The starting design is an antibody Fv directed at the transcription factor Pcc1 from the DPANN group.

Target sequence: MKFRSKLSVYDDPATLHNVFSPEIEERARSQVSLKKAKGHVEFDIKADDAVAFRATVNSLMKLLLVFEKMKVLADGK

Starting design: VH: EVQLVESGGGLVQPGGSLRLSCAASGFTISKYSMSWVRQAPGKGLEWVANISSGSGSTYYLDSLKGRFTISRDNAKNSLYLQMNSLRAEDTAVYYCARVHRLFSDDDAPWGQGTLVTVSS VL: DIQMTQSPSSLSASVGDRVTITCRASQGIYIHLAWYQQKPGKAPKLLLYAIELLQSGVPSRFSGSGSGTDFTLTISSLQPEDFATYYCQQSRTSSYTFGQGTKVEIK

The two are predicted to dock like this:
């Protein structure tokens, strides 16, 4: 059973791409790729099984929450 | 088990050369960025060089450019640091480290280090 | 290269104390901040990455925070095994520079 998902993040696409593109890597049973688009960034997530898919999505979401928190603190808004 | 084992340290005179080796096991070295980090006796950690995964792009501490060369041999699963024109201030324990990646929950392993002493 | 400046350079504390160590980057590093622990005679050990995310096997008394150029490591209740030197590191650029270190000693 193979899994694939796209996650679109509607935020500063240049900053998101700049922050996350160096960190994109292929793991043994999963991969994440990144594409900058108009007004958003797309994370394309592939995994060979549900355990790998869940782990990859969880890692991405943890990083996005840190990014969001960091922006709120930095912006002061 | 992921392991990194450094070797090749020793005593060398100023102006001399030395090549450090780092044997990796439990993972494929070419799939990760790798670092050399040094620590002079009683001092803090100082990043020396990186080699990127895949492309093998190399990066160095500015003061070391031209004297040190990081490389890897994928067939031997090993990382190297060629050190030329050595100076007393290069005396340190040299660590090999696998760069931790943000999407990874993998360990960030370090070797136990190899001592380089540059002395007359 | 991005310079990383830690404060304080050393501190003395008792078991059970809350300890806070700060790290300042010479320019913005987004989320690319890690904390390492090093005990005498040992290789450094990764504690936190991406400002606040705990590495596997690291106790929850360690926490991180910060944004922009200013970051903190907090140990909520210092334990005997926490007496060590702590380093911040940036990985925003391909030059992975460290702070100068903060030594945490027994009071």

Numbering runs sequentially along each chain. Antibody residues are marked heavy or light; all others belong to the target. Every structure here is a prediction, and every judgment of binding is drawn from those predictions, with nothing measured.

The heavy chain's CDR-H3 sits where a target loop meets the helices. Heavy Arg101 forms a salt bridge with Glu23, heavy Leu102 lies against Glu23 and Leu63, and heavy Phe103 nestles among Phe20, Ile24, Leu60 and Leu63. The light chain covers the adjoining helical surface around Val19, Val66 and Met70, with light Glu52 pairing with Lys69. Each step edits the running best, initially this design.

What does light A50T do in CDR-L2?

Result: The design is expected to be a weaker binder. Alanine only grazes Leu63 and Val66, whereas threonine presses against both, and heavy Phe103 loses touch with Phe20 and Leu63. The branched side chain may crowd its neighbors, so alanine stays.

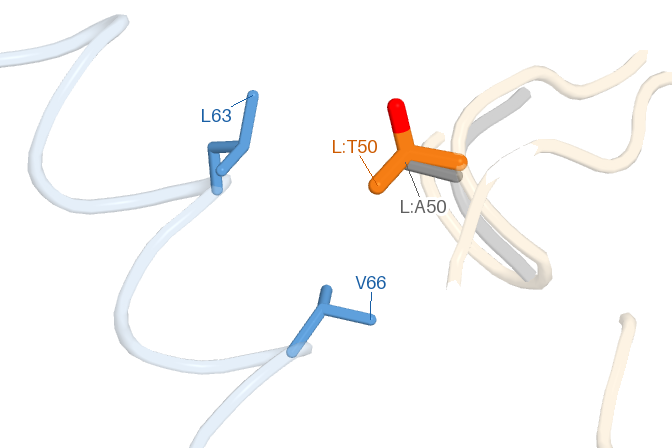
Light A50T beside Leu63 and Val66, with the old side chain gray, the new one orange and target residues blue, as in every close-up. Throughout, dashed lines are the polar contacts of just the one model drawn; the text follows the consensus of the predictions, so the two can differ.

How does heavy L102I fare in CDR-H3?

Result: Predicted binding is about the same, and the edit is dropped. Isoleucine keeps leucine's backbone hydrogen bond to Glu23 and its contacts with Glu23 and Leu63, so the position seems indifferent to where the side chain branches.

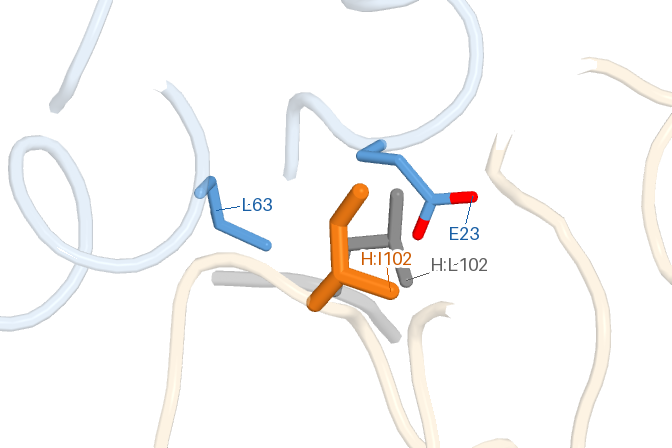
Heavy L102I with Glu23 and Leu63.

What happens with heavy L102M + F103L in the same loop?

Result: A stronger binder is expected, and it becomes the running best. Methionine reproduces the old leucine's contacts. Heavy Leu103 gives up Phe20 and Ile24 but retains Glu23, Leu60, Leu63 and the backbone bond to Arg27, while light Ile31 reaches Leu63. Flexible aliphatic side chains may settle more easily here, though neither edit can be credited alone.

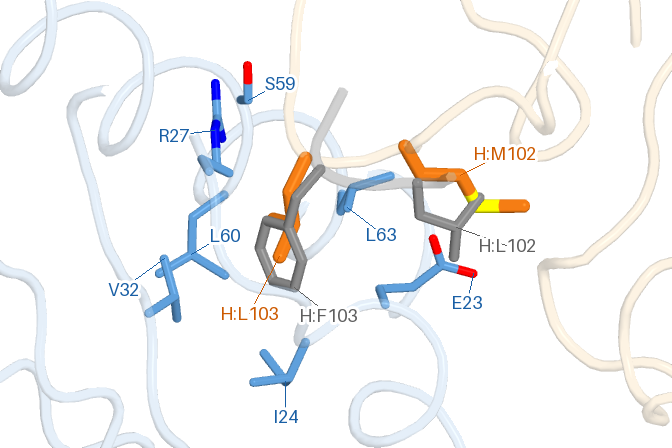
Heavy L102M + F103L among Glu23, Arg27, Leu60 and Leu63.

How does CDR-H3 respond to heavy M102S + D105P?

Result: The design is expected to bind about as well, and the running best stands. Serine preserves methionine's contacts and adds a hydrogen bond to Glu23. Proline rests on Ala55, where aspartate merely skimmed Ser59 and Lys62. Some light-chain packing disappears, perhaps offsetting these gains.

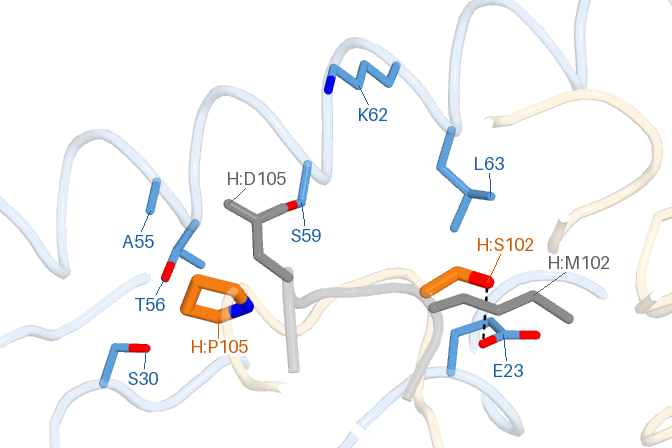
Heavy M102S + D105P near Glu23, Ala55 and Leu63.

What about heavy S53A + D105R, in CDR-H2 and CDR-H3?

Result: Expected strength hardly moves, so neither edit is kept. Heavy position 53 has no stable contact before or after. The arginine reaches Ala55 but brings its positive charge near Arg29, which may cancel any benefit.

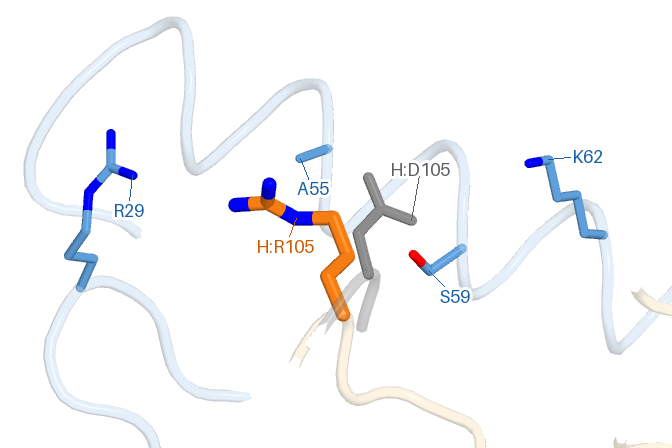
Heavy D105R near Arg29 and Ala55.

What follows from heavy L103W in CDR-H3?

Result: This is expected to be a weaker binder, so leucine remains. Tryptophan reaches Phe20, Ile24, Val32 and Leu34 but leaves Glu23 and Leu60, and its backbone bond switches from Arg27 to Ser59. The large ring apparently gains hydrophobic contact at the cost of the loop's seating.

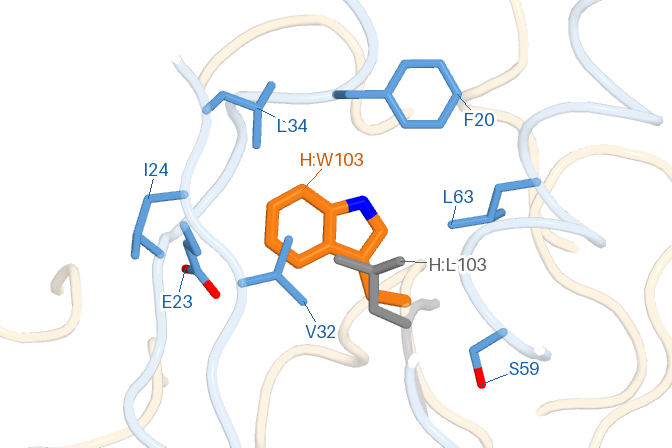
Heavy L103W among Phe20, Ile24, Val32 and Leu34.

Where does heavy S104N + light H32K lead, in CDR-H3 and CDR-L1?

Result: The pair is expected to make a stronger binder and is carried forward. Asparagine hydrogen-bonds to Glu25, where serine only brushed Arg27 and Ser59. Lysine keeps histidine's bond to the Val19 backbone and adds packing and a salt bridge with Glu23. Both suit an acidic patch, and their shares cannot be separated.

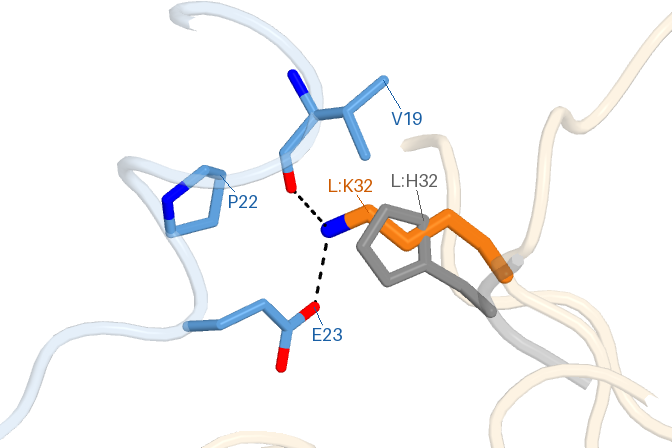
Light H32K with Val19, Pro22 and Glu23.

How do heavy L103W + light Y30F, in CDR-H3 and CDR-L1, compare with this running best?

Result: A far weaker binder is expected, and both are discarded. Tryptophan again trades the Arg27 backbone bond for one to Ser59 and loses Leu60. Phenylalanine holds tyrosine's contacts with Thr15 and Val19 but not Met70. The earlier step makes tryptophan a likely contributor, without clearing the phenylalanine.

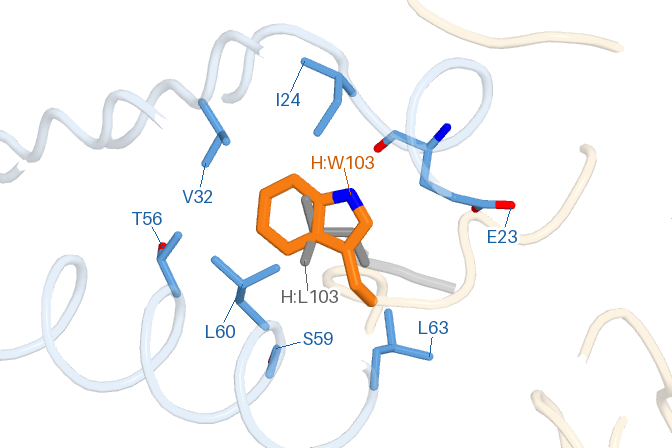
Heavy L103W near Glu23, Val32, Ser59 and Leu63.

What comes of heavy H100R + light L53F, in CDR-H3 and CDR-L2?

Result: The design is expected to bind more weakly and is set aside. Neither residue at heavy position 100 holds a lasting contact. Phenylalanine adds Leu63 to leucine's Lys62 and Val66, yet heavy-chain contacts with Glu25, Glu26 and Ser59 vanish. Either edit could be disturbing the fit.

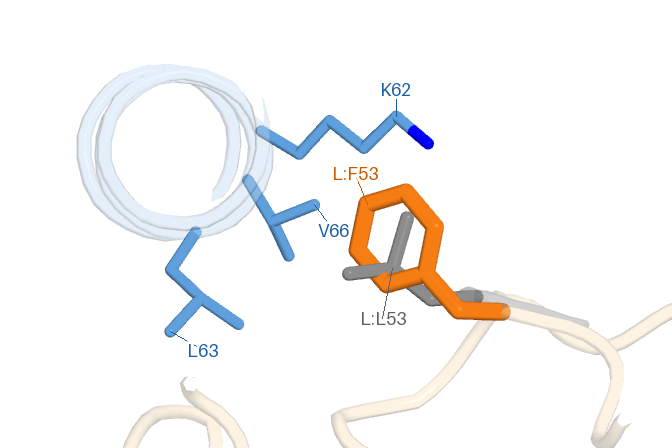
Light L53F against Lys62, Leu63 and Val66.

What is the effect of light K32F in CDR-L1?

Result: Expect a weaker binder; lysine is retained. Phenylalanine still touches Val19 but can form neither the hydrogen bond to its backbone nor the Glu23 salt bridge, and the antibody shifts on the target. This single edit suggests that lysine's charged tip helps hold the complex in place.

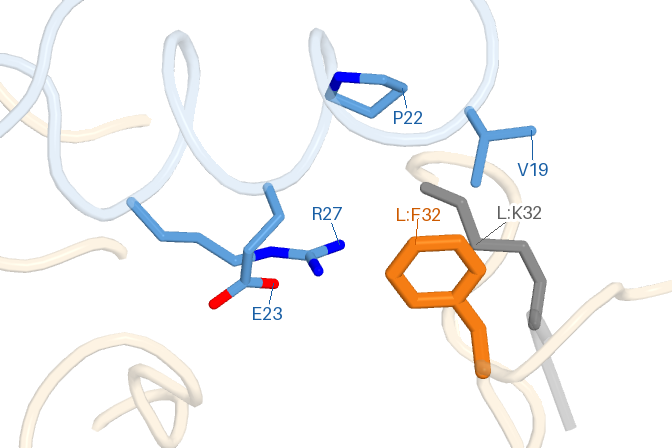
Light K32F near Val19 and Glu23.

How does the design take light Y49E + E52R, in the framework and CDR-L2?

Result: It is expected to be a much weaker binder and goes no further. The tyrosine's faint contact with Lys62 and Leu63 disappears. Arginine loses the Val66 contact and replaces the Lys69 salt bridge with neighboring positive charges. Repulsion is a plausible cause, although the framework edit may contribute.

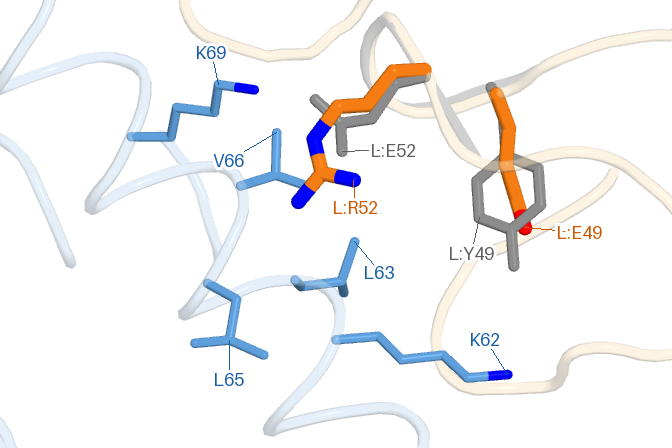
Light Y49E + E52R near Lys62, Val66 and Lys69.

What does heavy L103A bring to CDR-H3?

Result: The prediction is a weaker binder, leaving the running best unchanged. Alanine keeps the backbone bond to Arg27 and adds one to Glu23, but leucine's packing on Val32, Leu60 and Leu63 is gone. With tryptophan also unfavorable, this hollow appears to prefer a medium-sized hydrophobic group.

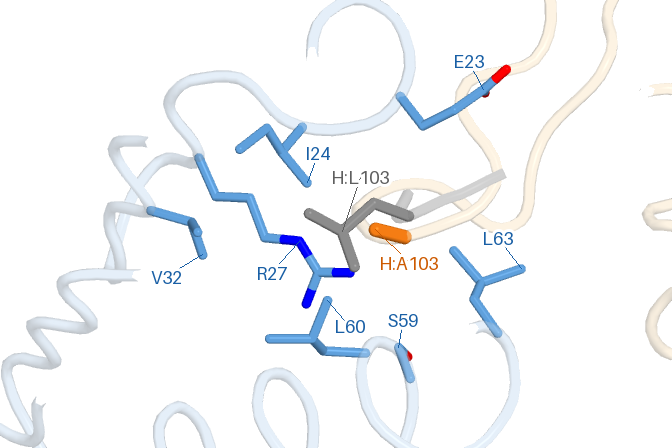
Heavy L103A near Glu23, Arg27, Leu60 and Leu63.

What happens in CDR-H1 with heavy Y32K?

Result: This design is expected to be a stronger binder and takes over as the running best. Tyrosine just grazes Glu25, and lysine just grazes Glu25 and Glu26, so direct contacts do not explain the gain. Longer-range attraction to the acidic loop is one possibility.

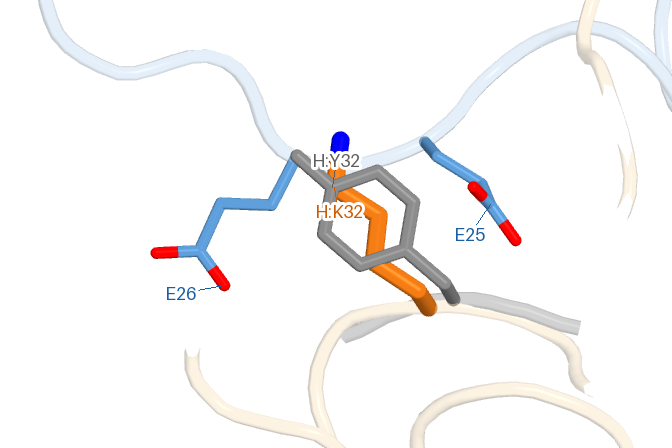
Heavy Y32K beside Glu25 and Glu26.

How do heavy R101K + D105L play out in CDR-H3?

Result: Binding is expected to be comparable, and the pair is not adopted. Lysine keeps arginine's bond to the Pro22 backbone and still lies along Glu23 and Glu25, but lacks its salt bridge to Glu25. Leucine gives up aspartate's hydrogen bond to Ser59. Neither lost interaction looks essential.

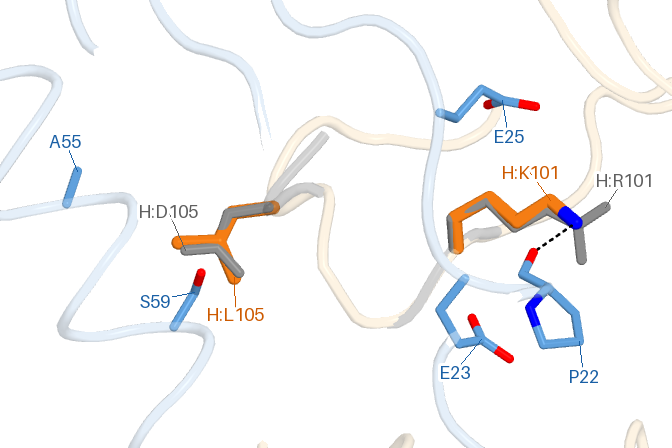
Heavy R101K + D105L near Pro22, Glu25 and Ser59.

What about heavy L103E + N104Y, also in CDR-H3?

Result: The variant is expected to be a far weaker binder and is dropped. Glutamate loses leucine's packing and Arg27 bond. Tyrosine, replacing an asparagine that now bonds to Arg27, takes over the hollow at Leu60 and Leu63 and binds Arg27 through its backbone. A negative charge probably suits neither the hydrophobic surface nor nearby Glu23, and the loop seems to rearrange.

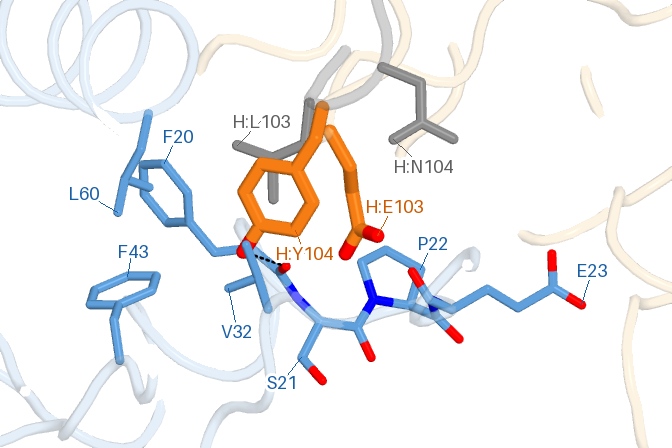
Heavy L103E + N104Y near Glu23, Val32 and Leu60.

What do heavy M102G + N104S do to that loop?

Result: A weaker binder is predicted, so both edits are left behind. Glycine forfeits methionine's packing and backbone bond to Glu23, while serine bonds to Glu25 and, through its backbone, to Arg27. Since isoleucine and serine kept those contacts at heavy position 102, glycine's flexibility is suspect, but reversing the earlier asparagine edit may also cost something.

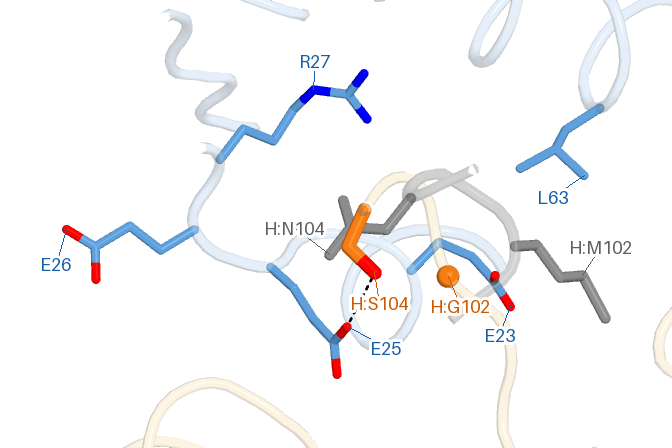
Heavy M102G + N104S near Glu23, Glu25 and Arg27.

How do heavy S53N + light Y30D fare, in CDR-H2 and CDR-L1?

Result: No real change in strength is expected, and the running best holds. Asparagine loses the hydrogen bond that serine now makes to Glu25. Aspartate keeps Val19 but lets go of tyrosine's Thr15 and Met70. These contacts appear dispensable.

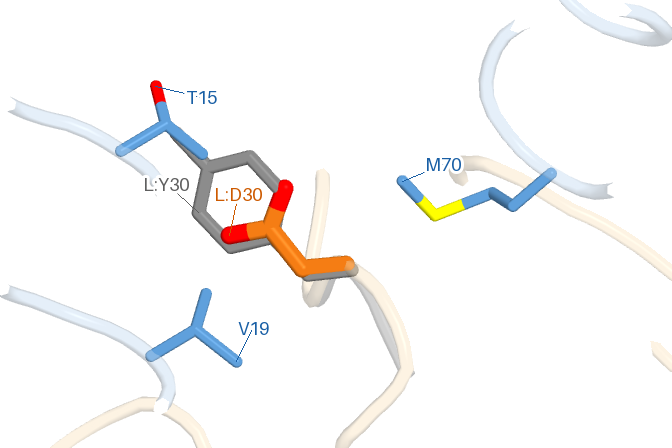
Light Y30D with Thr15, Val19 and Met70.

What follows from light E52D + L53F in CDR-L2?

Result: The design is expected to be a much weaker binder and is not kept. Aspartate has glutamate's charge but less reach, losing the Lys69 salt bridge and most contact with Val66. Phenylalanine touches Lys62 and Val66 as leucine did, while light Ile51 leaves Val66. The broken bridge is a likely factor, though phenylalanine also appeared in an earlier unfavorable pair.

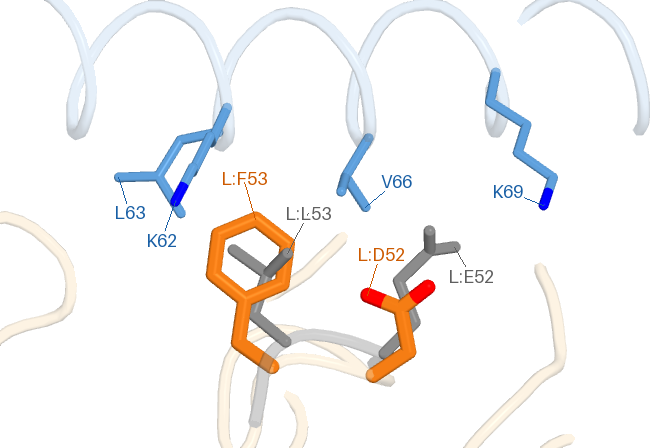
Light E52D + L53F near Lys62, Val66 and Lys69.

The overall best carries heavy Y32K + L102M + F103L + S104N and light H32K. It is expected to be a far stronger binder than the start, and its interface is predicted with confidence.

Final design: VH: EVQLVESGGGLVQPGGSLRLSCAASGFTISKKSMSWVRQAPGKGLEWVANISSGSGSTYYLDSLKGRFTISRDNAKNSLYLQMNSLRAEDTAVYYCARVHRMLNDDDAPWGQGTLVTVSS VL: DIQMTQSPSSLSASVGDRVTITCRASQGIYIKLAWYQQKPGKAPKLLLYAIELLQSGVPSRFSGSGSGTDFTLTISSLQPEDFATYYCQQSRTSSYTFGQGTKVEIK

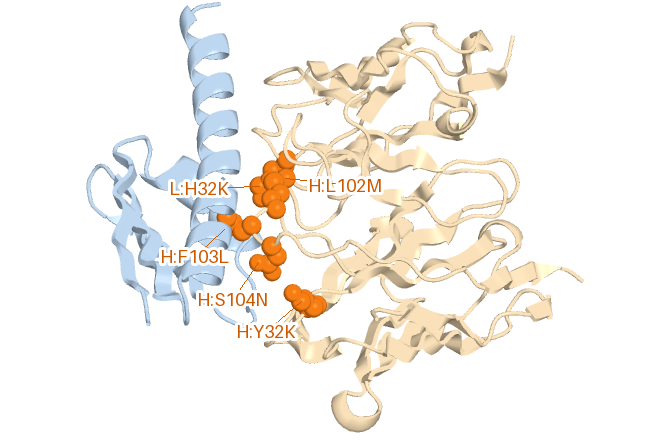
The whole final complex, with the target pale blue, the binder pale orange and side chains that differ from the start as orange spheres.

The predictions favor a binder that fills the hydrophobic hollow at Leu60 and Leu63 while meeting the acidic stretch of Glu23, Glu25 and Glu26 with positive charge. Heavy position 103 does best with leucine, whose backbone also holds Arg27. Heavy position 102 tolerates several side chains that preserve its backbone bond to Glu23. Lysine is favored at position 32 of both chains, and arginine or lysine serves at heavy position 101, with a polar asparagine at heavy position 104. Along the helices, light Ile31, Ile51 and Leu53 cover Val66, and light Glu52 has the charge and length to reach Lys69. Heavy positions 53 and 105 and light position 30 look more forgiving.

The predictions discourage tryptophan or alanine at heavy position 103, threonine at light position 50 and phenylalanine at light position 32. Paired edits also argue, less conclusively, against glutamate at heavy position 103, glycine at heavy position 102, a shorter or positive side chain at light position 52, and phenylalanine at light position 53.